Scientist: This site on a PqqD family protein from Hyphomicrobiales combines an exposed strand edge, hydrophobic side chains and many acidic residues. How does a 63-residue minibinder satisfy backbone hydrogen bonds and cover the greasy parts amid so much negative charge?

The target is: MSVGEDFANSVYSLSEQTSLQALGEDEGGVLLKLESGEIYTINDTACAFLANLDGHRNVRDCIGPILADFDVDEATLLSDLEELVVELEAESLVTKS

The starting binder is: QNLDDDFIEGPMARGAPNAEESLEYLARRIRKARRAGKVEVERALIRAFDEYLEHYIAWLASQ

Predicted structure:
Amino acid sequence: MSVGEDFANSVYSLSEQTSLQALGEDEGGVLLKLESGEIYTINDTACAFLANLDGHRNVRDCIGPILADFDVDEATLLSDLEELVVELEAESLVTKS
Amino acid sequence: QNLDDDFIEGPMARGAPNAEESLEYLARRIRKARRAGKVEVERALIRAFDEYLEHYIAWLASQ
């Protein structure tokens, strides 16, 4: 049974049917789920995280630049991102490797 | 209150539930960015609109 602690070592990528558009200037981004036509809005932190998913680096490596750029501690960020990824997986917006 | 219309209360929220509402949602966001003079934001939203519209038209053609 692996829970929580494996998240930081997990590898994710955006699903093929998902398009991310960062808006810039602290406006976060939008995710387009092309199959359904659904749009989600995401904040700056989520946008930066998802933009770093490449299917090769684990979560801990993906958040390094975010910790450098945002005023947030690692434990809080990991907890928030774990919750986000549960939602994204439920909508098939990300894929775990 | 000083809440921005683009503010979301968390990392993610649903903006639109289907193709037609998604195009309307993006058009609204484009007009808002234009009125605010946020040229980079407007252009990014136009790219999103154009990308989604292309997929939607292809889907219609496949029906």

Colleague: It lays its own strand along that edge and sets two helices beside it. All structures and effects on binding here are computed rather than measured, reflecting how a prediction model judges the interface.

Scientist: In the binder's second helix, A48 rests against target Q21. What does A48→G do?

Colleague: It makes a poorer predicted binder. Glycine only grazes target Q21 and L32, and binder A44 and R47 lose their packing on Q21. The methyl group probably both fills space and steadies the helix.

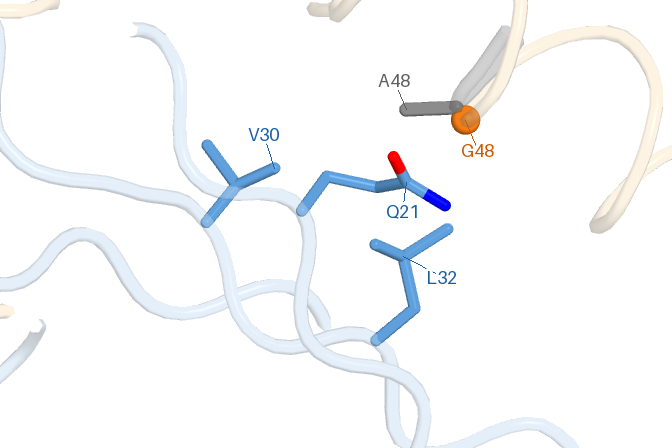
A48→G near target Q21, V30 and L32, with the old side chain gray, the new one orange and target residues blue. Each close-up shows one of several predicted models, with close polar atoms joined by dashes; the discussion ignores those that don't recur across predictions.

Scientist: Binder S22, in the first helix, hydrogen-bonds to the target's G37 backbone and touches I39. Binder V41, in the second, packs on target L23, E25 and E27. What about S22→H with V41→Q?

Colleague: That variant is a much poorer predicted binder, with no reliable pose. Histidine may crowd the target, or glutamine may suit L23 badly, but the effects cannot be separated.

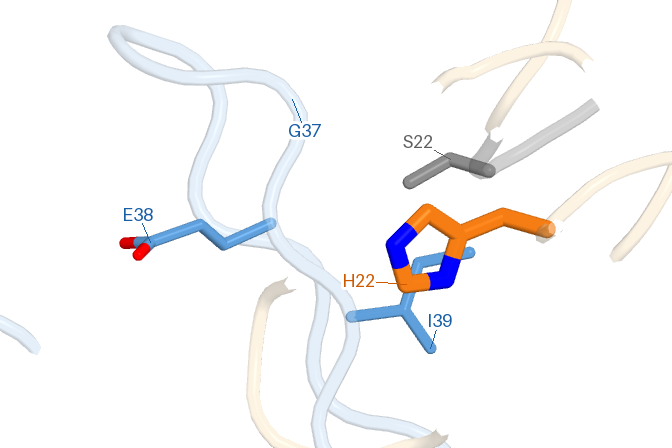
S22→H beside target G37, E38 and I39.

Scientist: A13, on the binder's strand, hydrogen-bonds through its backbone to target T41, while binder E40 sits near the like-charged target E25. Suppose we combine A13→L and E40→Q.

Colleague: Predicted binding is about the same, so the starting design remains the running best. L13 keeps the backbone pairing but loses another hydrogen bond to T41. Q40 removes the like charge and packs on E25, and binder Q40 and V41 both gain hydrogen bonds to it. Gains and losses may cancel.

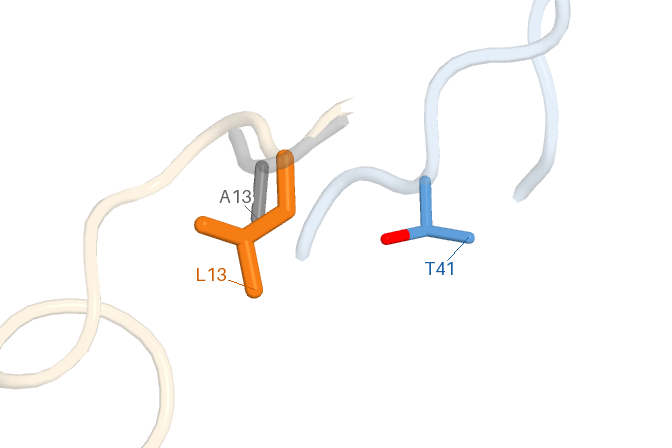
A13→L next to target T41.

Scientist: What about S22→Y alone, replacing the serine that meets target G37 and I39?

Colleague: The result is a far poorer predicted binder that finds no dependable placement. This replacement is isolated, and together with the histidine variant it suggests there is no room for a ring here.

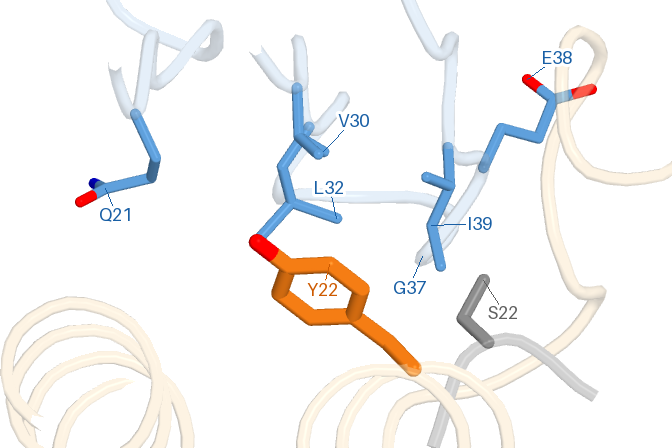
S22→Y among target Q21, V30, L32, G37, E38 and I39.

Scientist: Binder A16 pairs its backbone with target I39, and Y52, in the second helix, packs on target L32 and G37. How do A16→I and Y52→F fare?

Colleague: Together they give a poorer predicted binder. I16 pairs with target S36 instead and touches E35, while F52 keeps only G37. Binder R14 loses target E38 and Y40, and A13 loses a hydrogen bond to T41. The branched isoleucine may pull the strand out of place, though the missing hydroxyl could matter too.

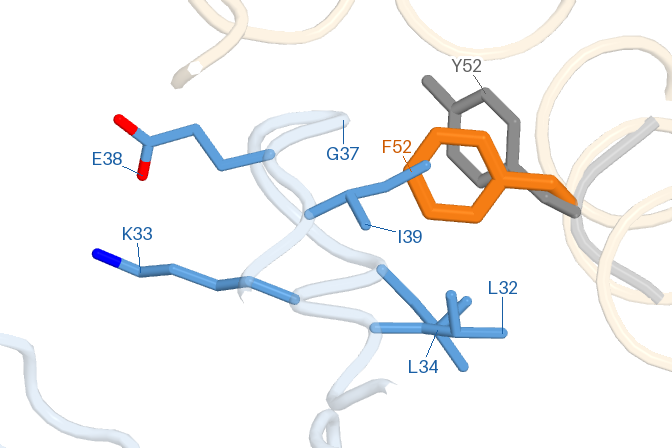
Y52→F near target L32, L34, G37 and I39.

Scientist: R29, in the binder's first helix, only brushes target L23, E27, V30 and T41. K38, in a binder loop, forms a salt bridge with E27. What follows from R29→W and K38→Y?

Colleague: A much poorer predicted binder, whose docking is uncertain. Trading two positive side chains for bulky aromatics plausibly fits this acidic loop badly.

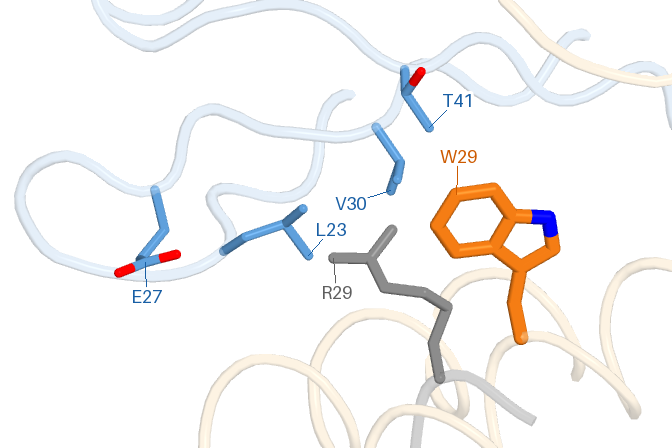
R29→W near target L23, E27, V30 and T41.

Scientist: Binder D6, in a loop, lies near the like-charged target E27. What if D6→H accompanies K38→N, which replaces the lysine bridging to E27?

Colleague: This is also a far poorer predicted binder, without a trustworthy pose. Both variants lacking K38 fare badly, which suggests its charge matters, although each carries another replacement.

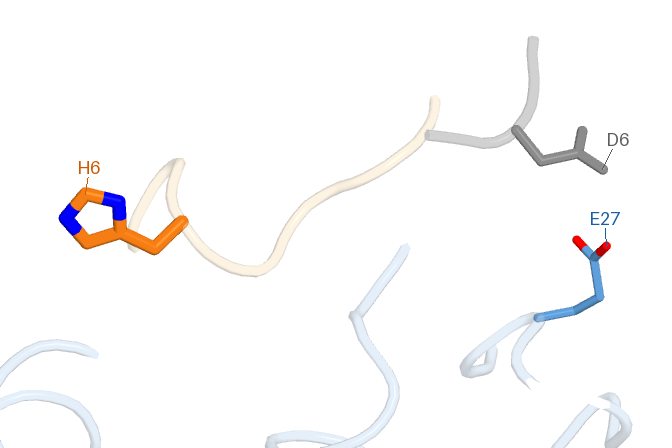
D6→H near target E27, with the variant laid onto the earlier design's pose.

Scientist: L26, in the binder's first helix, packs on target I39. How does L26→I do alongside E40→D, at the acid near target E25?

Colleague: The variant is a poorer predicted binder. I26 still touches I39. D40 packs on and hydrogen-bonds to E25 but keeps the like charge, and binder R29 gains a salt bridge with target E27. These contacts do not explain the decline, though both new residues generally favor helices less.

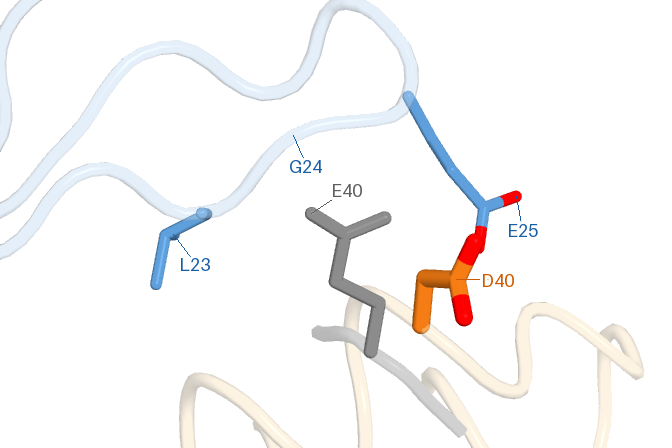
E40→D beside target L23, G24 and E25.

Scientist: M12, on the binder's strand, packs on target Y40, I42, L84 and L88. Consider M12→P with Y52→H, at the tyrosine against target L32 and G37.

Colleague: That yields a much poorer predicted binder. H52 keeps those contacts and hydrogen-bonds to the G37 backbone, but P12 has no stable partner. The pose shifts, binder P11 and A13 lose their backbone pairing, and binder F7 takes over at target N43. Proline probably both distorts the strand and vacates the hydrophobic patch.

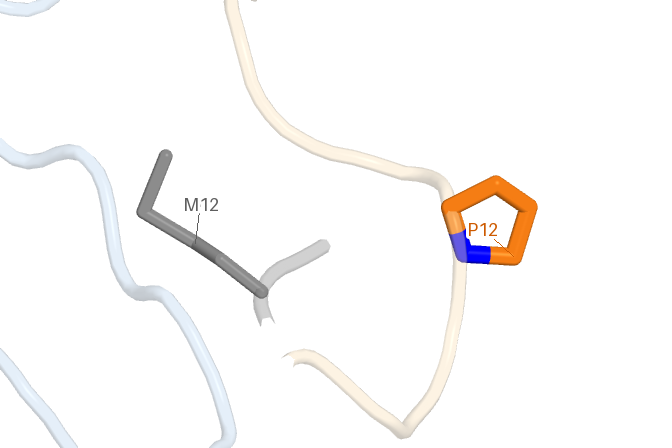
M12→P, with the old binder laid onto the new pose.

Scientist: In the loop before the binder's strand, F7 has no lasting target contact, while P11 pairs with the target's N43 backbone and touches L84. What about F7→P and P11→A?

Colleague: This variant is a better predicted binder and becomes the running best. P7 packs on target D80, A11 keeps the N43 pairing without the L84 contact, and binder V41 gains a hydrogen bond to target E25. Relocating the proline may help the loop settle against the target.

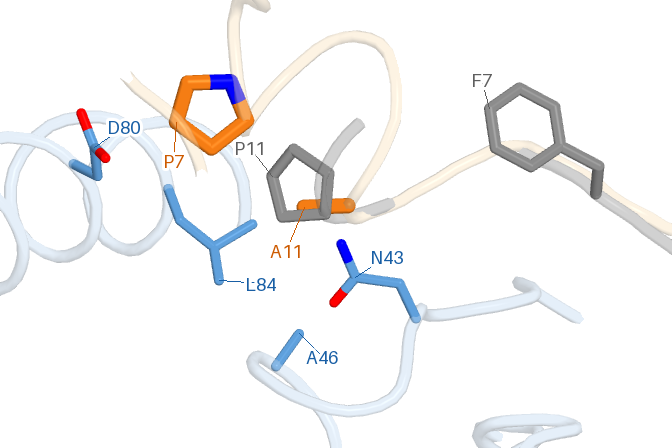
F7→P and P11→A near target N43, A46, D80 and L84.

Scientist: Binder R14, on the strand, forms a salt bridge with target E38 and both packs on and hydrogen-bonds to Y40. V41 lies against target L23, E25 and E27. What do R14→L and V41→R do?

Colleague: They leave a far poorer predicted binder. L14 merely packs on E38 and Y40. R41 bridges to E27 and bonds to the L23 backbone, but binder K38 and E40 lose their packing on E25. The new salt bridge apparently cannot repay the lost one and the disturbed fit.

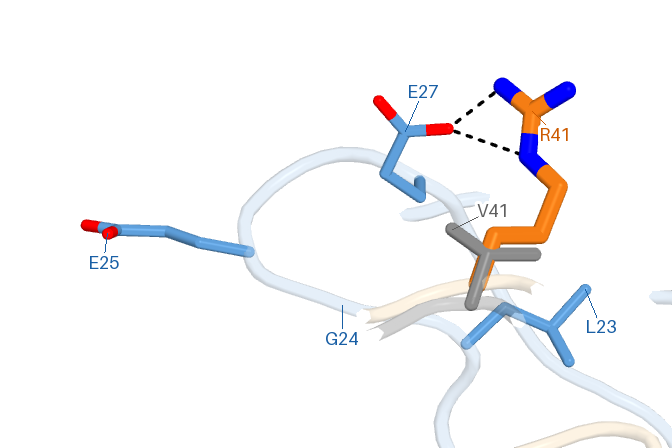
V41→R beside target L23, G24, E25 and E27.

Scientist: In the binder's first helix, A19 just skims target S36 and G37, and Y25 packs on I39. Suppose we make A19→F and Y25→F.

Colleague: We get a better predicted binder, and both replacements carry forward. F19 covers target E35, S36 and G37, while F25 touches I39 and T41. Binder I8 also gains packing on target T45 and D80. Broader coverage probably outweighs a lost hydrogen bond from binder V41 and a new like-charge approach between binder D6 and target D80.

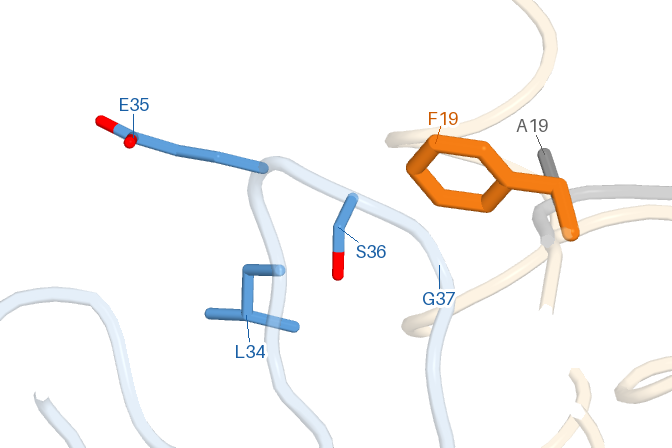
A19→F near target L34, E35, S36 and G37.

Scientist: Binder I8 now packs on target T45, D80, L81 and L84, while N18, in a binder loop, hardly reaches target S36, G37 and E38. What happens with I8→E and N18→S?

Colleague: It is neither a better nor a poorer predicted binder, so the running best stands. E8 makes no steady contact and S18 stays marginal. Binder D6 and E40 no longer sit near like charges, which may compensate, or the isoleucine's packing may simply matter little.

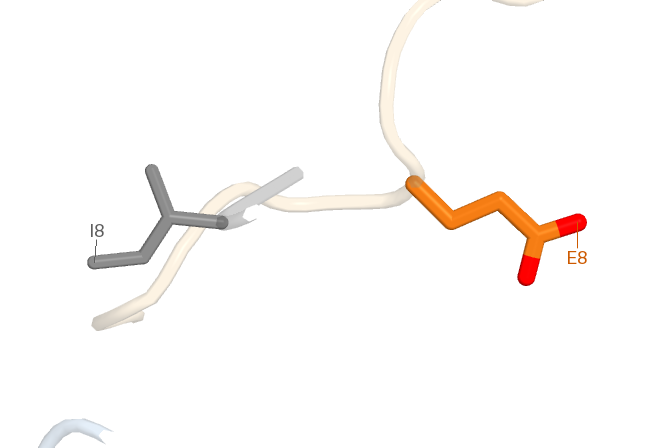
I8→E, with the old binder laid onto the new pose.

Scientist: Binder G15, on the strand, pairs its backbone with target I39. What about G15→Q together with I8→A, at that same isoleucine?

Colleague: The pair makes a better predicted binder, the new running best. A8 has no persistent contact. Q15 keeps the I39 pairing and adds packing and a hydrogen bond to target T41, although binder A13 loses one there. Binder R14 gains packing on target E38. Glutamine plausibly firms up the strand, but no variant tests it alone.

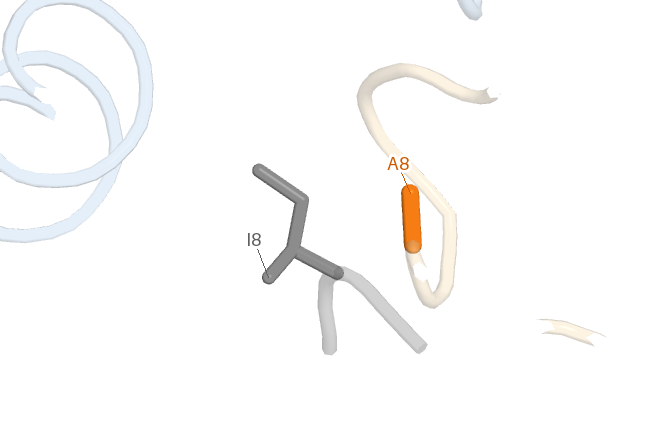
I8→A, with the old binder laid onto the new pose.

Scientist: Binder M12 now touches target Y40, I42, E87 and L88, and F25 covers I39 and T41. How do M12→T and F25→V fare?

Colleague: The outcome is a much poorer predicted binder. T12 hydrogen-bonds to E87 but packs only on I42, and V25 loses steady contact. Binder R29, R47 and Y52 also lose contacts. Both shorter side chains probably leave hydrophobic surface uncovered.

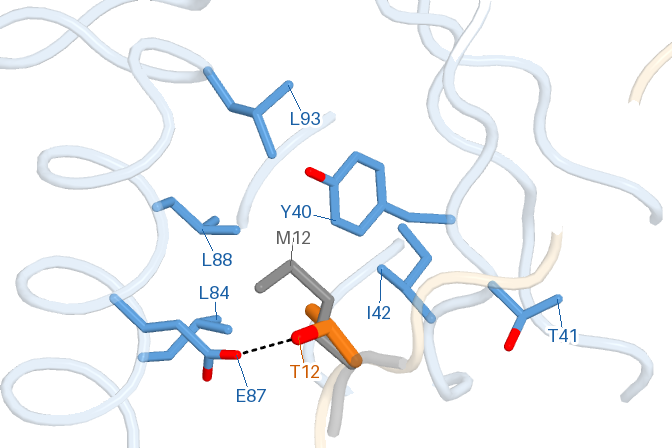
M12→T among target Y40, I42, L84, E87 and L88.

Scientist: And S22→G, at the serine that bonds to the target's G37 backbone and touches I39?

Colleague: That is a better predicted binder, and it is kept. G22 scarcely meets I39, but binder A16 and Y52 now pack on it, with Y52 giving up target K33 and L34. Binder V41 regains its hydrogen bond to target E25. Given the histidine and tyrosine results, space here probably matters more than serine's hydrogen bond.

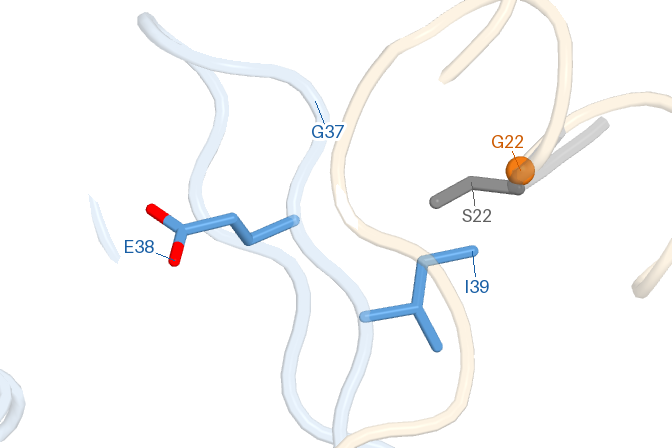
S22→G beside target G37, E38 and I39.

Scientist: Which design is best overall?

Colleague: That last variant, a far better predicted binder than the start, with a confidently modelled interface. It carries F7→P, I8→A, P11→A, G15→Q, A19→F, S22→G and Y25→F.

Its sequence is: QNLDDDPAEGAMARQAPNFEEGLEFLARRIRKARRAGKVEVERALIRAFDEYLEHYIAWLASQ

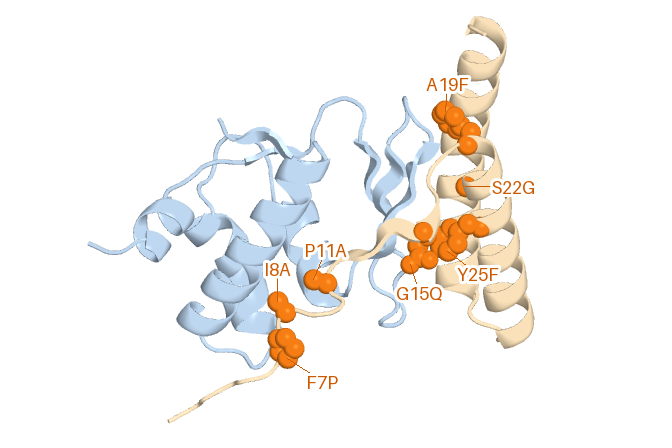
The whole final complex, with the target pale blue, the binder pale orange and side chains that differ from the start as orange spheres.

Scientist: So what does this target want from a binder?

Colleague: The predictions favor a strand, running through binder positions 11 to 16, that pairs with target I39, T41 and N43. Along it they favor a long hydrophobic side chain at 12 for target Y40, I42 and L88, arginine at 14 for E38, and glutamine at 15 for T41. In the binder's helices they favor aromatics at 19, 25 and 52 around the target's E35 to T41 stretch, glycine at 22, valine at 41 against L23, and alanine at 48 against Q21. Positive binder residues at 29 and 38 suit target E27.

They disfavor rings at binder position 22, glycine at 48, proline within the strand, shrinking the hydrophobic anchors and removing those positive charges. The evidence at 22 and 48 is clearest, because the rest comes from paired replacements.